Designing a minibinder against a bacterial (2Fe-2S)-binding protein

The site posed a problem of mixed chemistry: a 65-residue helical binder had to cover exposed hydrophobic side chains on a helix and neighbouring loops while accommodating the charges around them. Nothing was measured in a laboratory; structures were predicted, and each effect was judged from the modelled interface.

Target sequence: MPKVTFMPAGHAFEVAAGTTILVSAVQNGLQLRHDCTEAICGTDRVKILIGKKHLSEKTDNEELTLEMMNGGPDDRLACVARVLGDVTVELPE

Starting binder: SLSAEELLDRYYREYERHFPEGARFIAEKHAEVKEAARAGEGREELEELVRKMRRLARAARELHQ

Folding the sequences together gives this model.
Amino acid sequence: MPKVTFMPAGHAFEVAAGTTILVSAVQNGLQLRHDCTEAICGTDRVKILIGKKHLSEKTDNEELTLEMMNGGPDDRLACVARVLGDVTVELPE
Amino acid sequence: SLSAEELLDRYYREYERHFPEGARFIAEKHAEVKEAARAGEGREELEELVRKMRRLARAARELHQ
Repeated sequence: MPKVTFMPAGHAFEVAAGTTILVSAVQNGLQLRHDCTEAICGTDRVKILIGKKHLSEKTDNEELTLEMMNGGPDDRLACVARVLGDVTVELPE
Repeated sequence: SLSAEELLDRYYREYERHFPEGARFIAEKHAEVKEAARAGEGREELEELVRKMRRLARAARELHQ
């Protein structure tokens, strides 16, 4: 099972492949703001520290929203980014 | 007909009605592109931003219908 590590706290969880970063965090009791789950609002933006290639490809809406927010190449929206392999994610504090 | 700047403002306000926190995240980009266009720079960037903001505003409206 893929392992998702959430920084800075360092919490790591094994999740089913295809689980979103958002569901991975929320199911394990972590705090991650999200106003929608369609990659439009941008409130669930996270930074991928390790394993960016182990995530599903960005959706069209995700790319649009991240660009409008001046997001960098390592930013993803947690509600649509699916975990396919080991990844380390920085949560906003 | 409306100018690109006027269209951008209208789409931005439509998005903001649905996602006020999301709108705060993009406000800096919105202001930067408008300033560049006023200075005679970045016309292509302004028009692209209008198209992108239209897409966001449409998506926001559809989620709330």

Mutations were always in the binder, and each step began from the baseline, the best design up to that point.

1. F19L, K29R and R55W changed three contacts. Binder F19 had rested on target C36, I40 and C41, K29 on target M68 and N70, and R55 on target L64. Predicted binding worsened sharply. No reliable pose emerged, so the damage could not be localized.

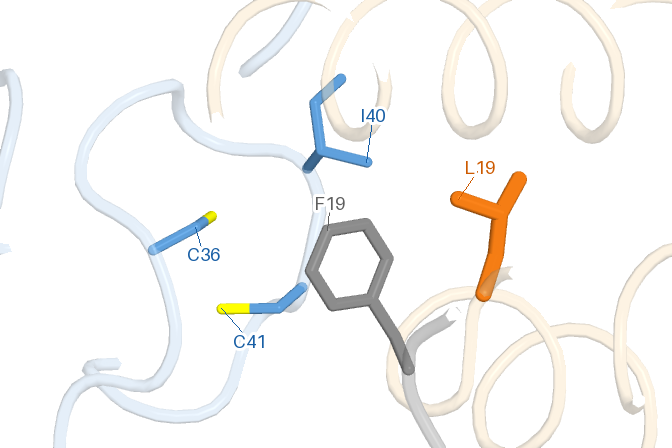
F19L overlaid on the earlier pose near target C36, I40 and C41, with the old side chain gray, the new one orange and target residues blue. Dashes in these pictures mark polar contacts in a single prediction; only those that persist from model to model count as bonds in the text.

2. I26M altered a helix 2 residue lying against target M68 and M69. Introducing it raised predicted affinity, and it entered the baseline. Methionine touched the same partners, so its unbranched, flexible chain probably just fitted them better.

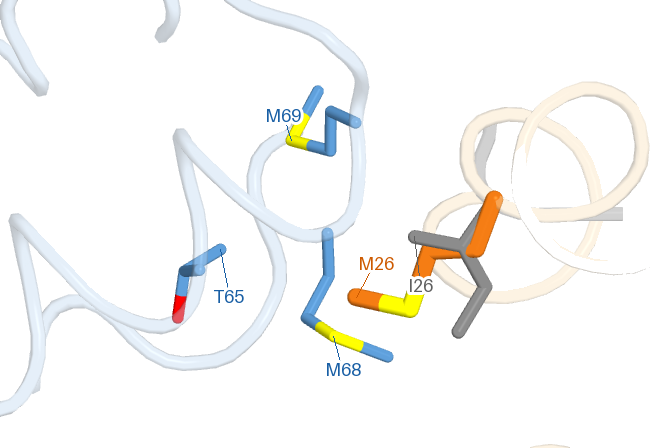
I26M beside target T65, M68 and M69.

3. Y15P, E21V and L63F came next. Binder Y15 had hydrogen-bonded to the backbone of target I40, E21 had lain against target R33 and T43, and L63 against target E38 and I40. The binder was now expected to bind far less readily, with no convincing pose. Proline cannot make that hydrogen bond and could have disrupted helix 1, though its effect was not isolated.

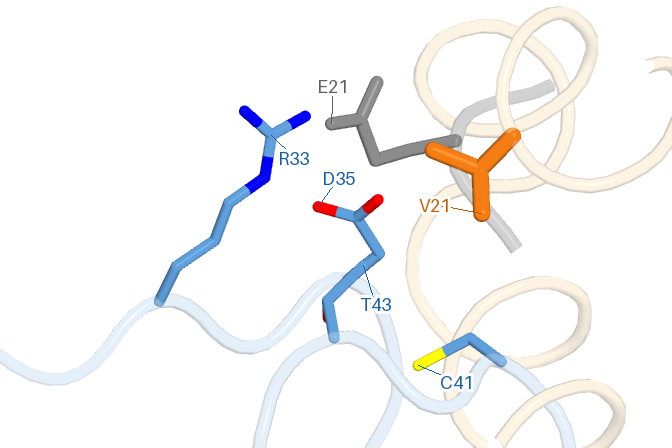
E21V overlaid on the earlier pose near target R33, D35, C41 and T43.

4. E21I, F25M and K29N all fell in helix 2, where E21 had touched target R33 and T43, F25 target G42, T43 and M69, and K29 target E67, M68 and N70. Modelled binding suffered. Binder I21 kept its partners and H30 gained target M68, but M25 lost target T43 and N29 reached only target N70. Shorter reach, or removing the charges opposite target R33 and E67, may have been responsible.

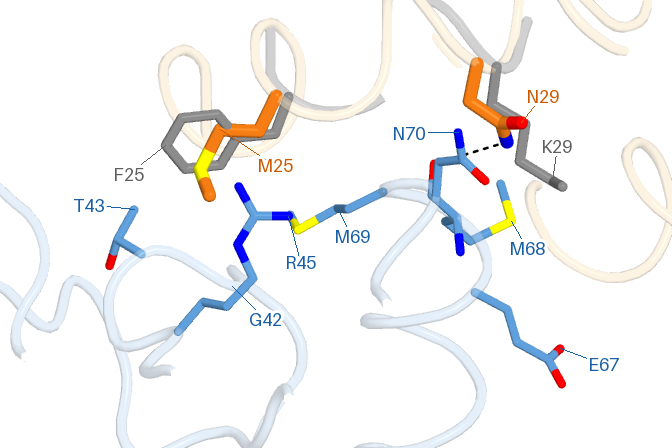
F25M and K29N with target G42, T43, R45 and E67 to N70.

5. G22L, K29T and A59F replaced a glycine grazing target C41, the lysine spanning target E67, M68 and N70, and an alanine on target I40. Against the target, this variant was predicted to perform far worse than the baseline. It had no dependable pose; crowding at 22 or 59 was one possible cause.

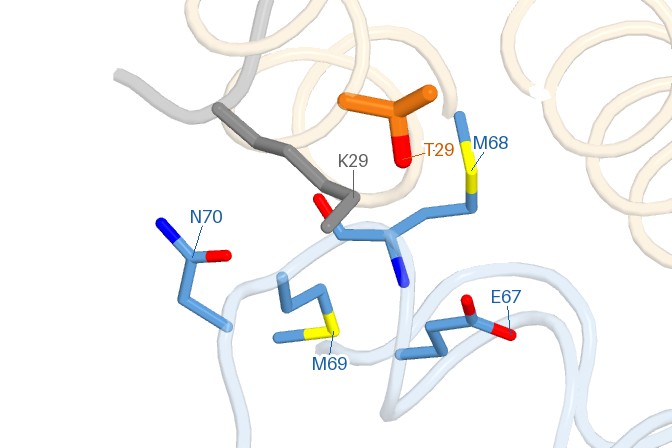
K29T overlaid on the earlier pose near target E67, M68, M69 and N70.

6. Y15W, F25M and M26A changed the hydrogen-bond partner of target I40 and the pair covering target G42, T43, M68 and M69. Against the baseline, the variant lost heavily on predicted affinity and could not be placed reliably. Losing both the tyrosine hydroxyl and the long chain at 26 plausibly weakened separate parts of the interface.

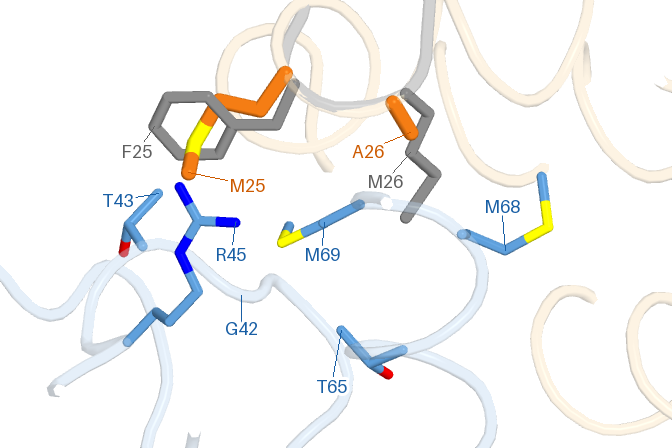
F25M and M26A with target G42, T43, R45, T65, M68 and M69.

7. F25L and H30V replaced the ring on target G42, T43 and M69 and a histidine brushing target M68. Predicted binding improved, and both were kept. Binder L25 held target T43 and M69, while V30 remained marginal. Binder M26 gained target T65 as M53 left target M68, suggesting that helix 2 had settled differently, though neither mutation could be credited alone.

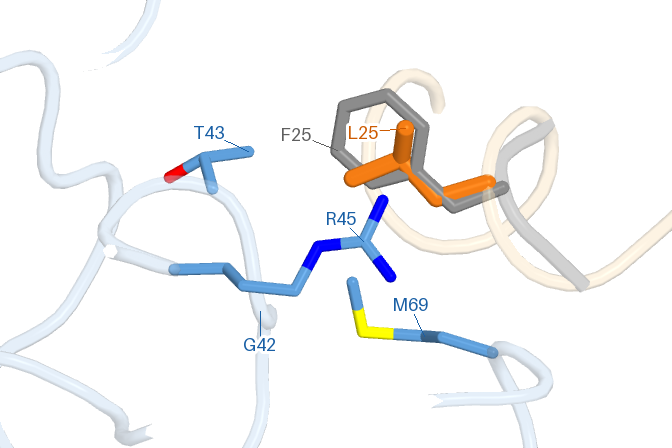
F25L with target G42, T43, R45 and M69.

8. L25Q and M26I changed the leucine on target T43 and M69 and the methionine on target T65, M68 and M69. Introducing them lowered predicted affinity. Binder Q25 hydrogen-bonded to target R45 but left T43, and I26 missed target T65. Binder K29 also lost target N70, while M53 regained target M68. The new polar contact apparently did not compensate, and the result agreed with step 2's preference for methionine.

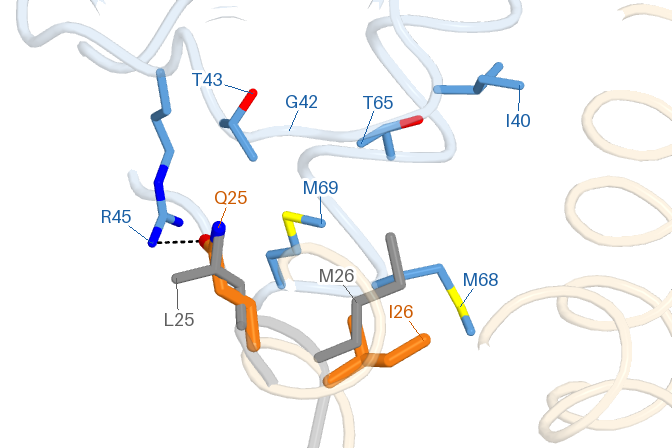
L25Q and M26I with target I40, G42, T43, R45, T65, M68 and M69.

9. E32D, K52L and R55N involved polar residues. Binder E32 had hydrogen-bonded to target N70, K52 had lain across target L64 and M68 and formed a salt bridge with E67, and R55 had touched target L64. The variant was expected to bind much less readily, and its pose was unresolved. Each replacement was shorter, and leucine could not form the salt bridge, so both reach and charge may have mattered.

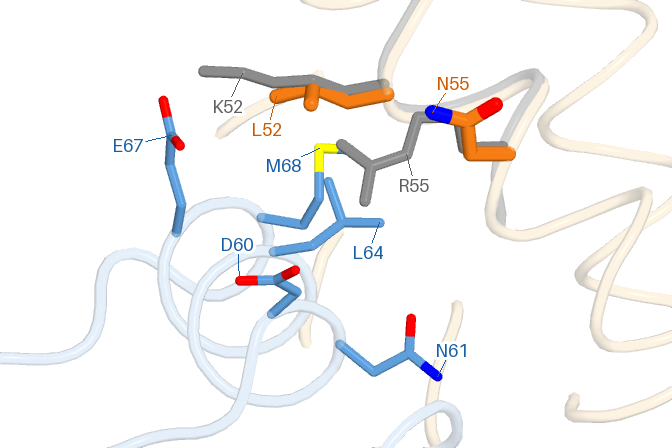
K52L and R55N with target D60, N61, L64, E67 and M68.

10. F19H, L56M and A59G changed residues sharing target I40. Binder F19 had also touched target D35, C36 and C41, and L56 target L64 and M68. Modelled binding suffered badly. Binder H19 kept only target I40 and C41, M56 traded target M68 for T65, G59 hardly reached target I40, and M26 lost target T65. Thinner hydrophobic cover was the likely cost.

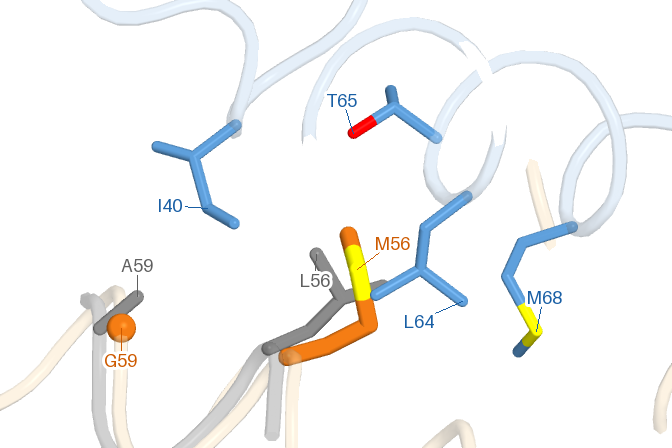
L56M and A59G with target I40, L64, T65 and M68.

11. Y15D, L25I and E32I replaced the hydrogen-bond partners of target I40 and N70 and the leucine on target T43 and M69. This variant was predicted to perform far worse than the baseline, with no trustworthy pose. Every replacement of Y15 had now ended this way, although always alongside other mutations.

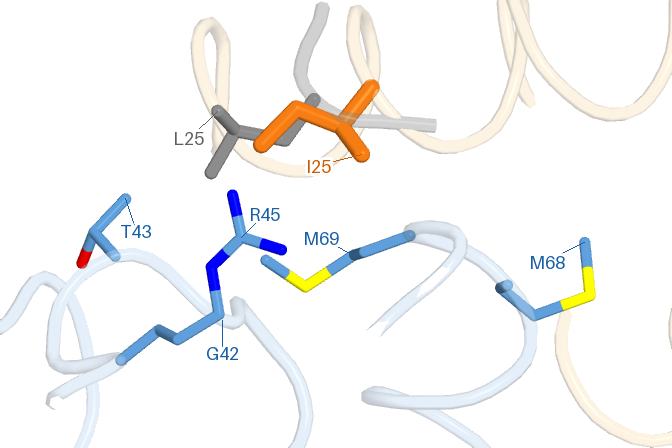
L25I overlaid on the earlier pose near target G42, T43, R45, M68 and M69.

12. R55G removed the side chain resting on target L64. Against the baseline, it lost by a wide margin on predicted affinity. Glycine made no lasting contact; binder F19 left target D35, and M53 returned to target M68. Arginine's long chain probably covered L64 usefully, and glycine may also have loosened helix 3.

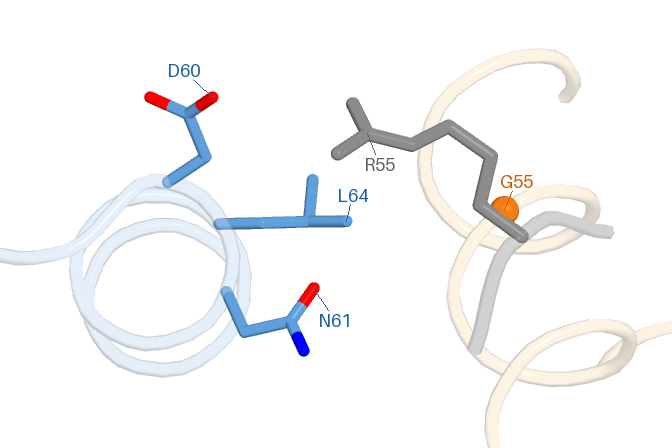
R55G with target D60, N61 and L64.

13. L7R, E44R and A59L changed two positions without persistent target contacts and the alanine on target I40. Predicted binding improved, and all were carried forward. Binder L59 still touched target I40, while neither arginine engaged the target. Leucine may have covered I40 more fully, or added positive charge may have suited this acidic target.

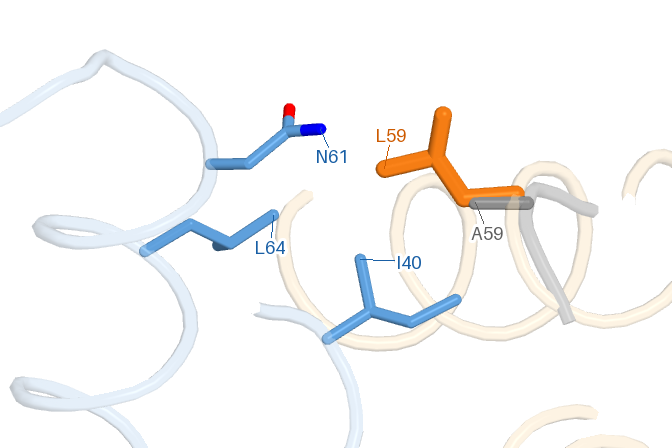
A59L with target I40, N61 and L64.

14. H18Y, E48R and L49V changed two more noncontacting residues and a leucine on target M68. Introducing them raised predicted affinity, and they joined the baseline. Binder V49 stayed on target M68, and Y18 and R48 made no steady contact, so the contacts left the gain unexplained.

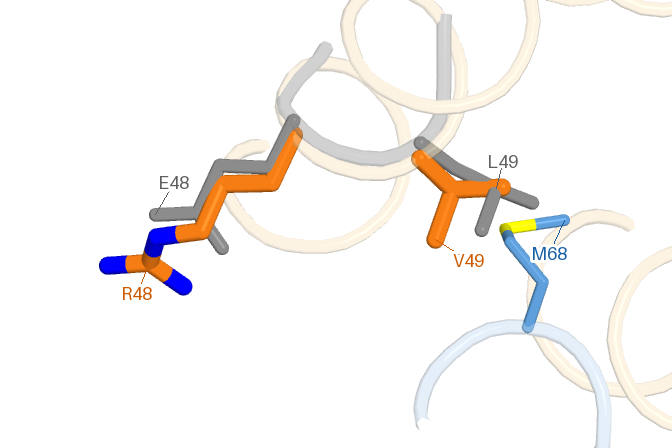
L49V and E48R with target M68.

15. A60L enlarged a helix 3 residue that only grazed target I40. The binder was now expected to bind far less readily. Leucine did pack against target I40, but binder M26 lost target T65. The extra bulk may have wedged the partners out of their preferred fit.

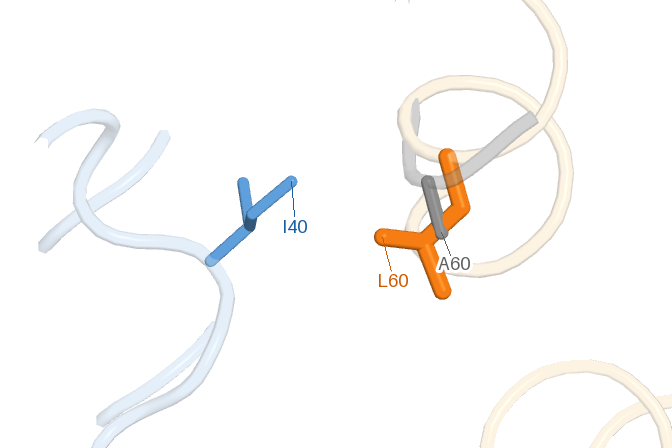
A60L beside target I40.

16. F19Y, K29N and L59A changed the ring on target C36, I40 and C41, the lysine on target M68 and N70, and the leucine on target I40. Modelled binding suffered. Binder Y19 added target D35, A59 kept target I40, and N29 hydrogen-bonded to the backbone of target M68 while still touching N70. However, binder E32 lost its hydrogen bond to target N70. Reduced packing at 29 and 59 may have outweighed the additions.

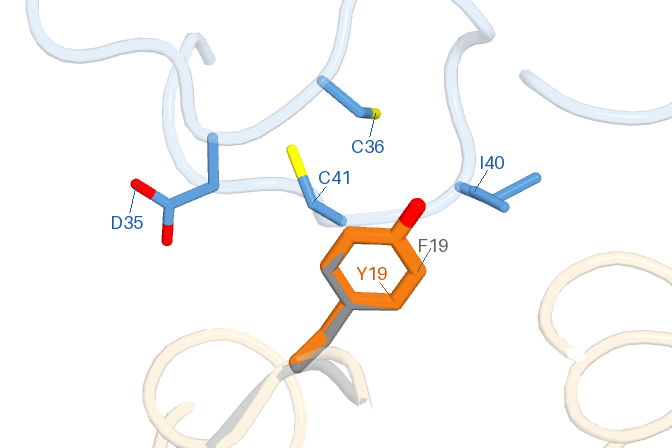
F19Y with target D35, C36, I40 and C41.

The best design was the one from step 14, carrying L7R, H18Y, F25L, I26M, H30V, E44R, E48R, L49V and A59L. It was predicted to bind far better than the starting binder, with a confidently modelled interface.

Final binder: SLSAEERLDRYYREYERYFPEGARLMAEKVAEVKEAARAGEGRRELERVVRKMRRLARLARELHQ

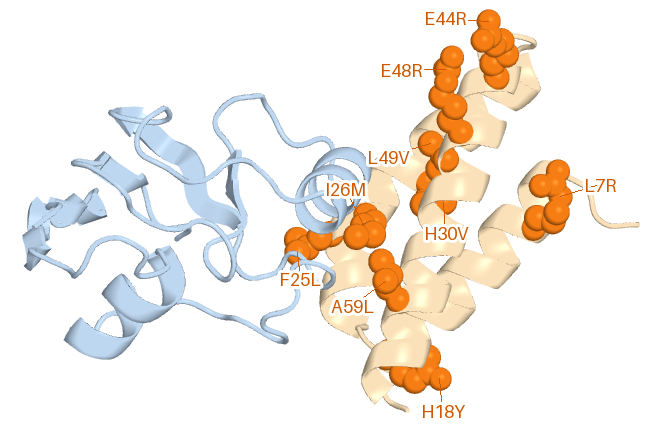
The final complex, with the target pale blue, the binder pale orange and side chains that differ from the start as orange spheres.

For this target, the predictions favored close hydrophobic cover of two patches. Around target I40 and C41, that meant binder F19, L56 and L59, with Y15 hydrogen-bonding to the backbone. Along target L64, M68 and M69, it meant flexible methionine at 26 and aliphatic side chains at 25, 49 and 56. At the rim, they favored long charged residues: binder R55 over target L64, K52 paired with target E67, K29 and E32 at target N70, and E21 near target R33. The clearest things to avoid, each tested alone, were glycine at 55, leucine at 60 and isoleucine in place of M26. Replacing Y15, F19 or K29 also fared poorly, but only combinations were tried.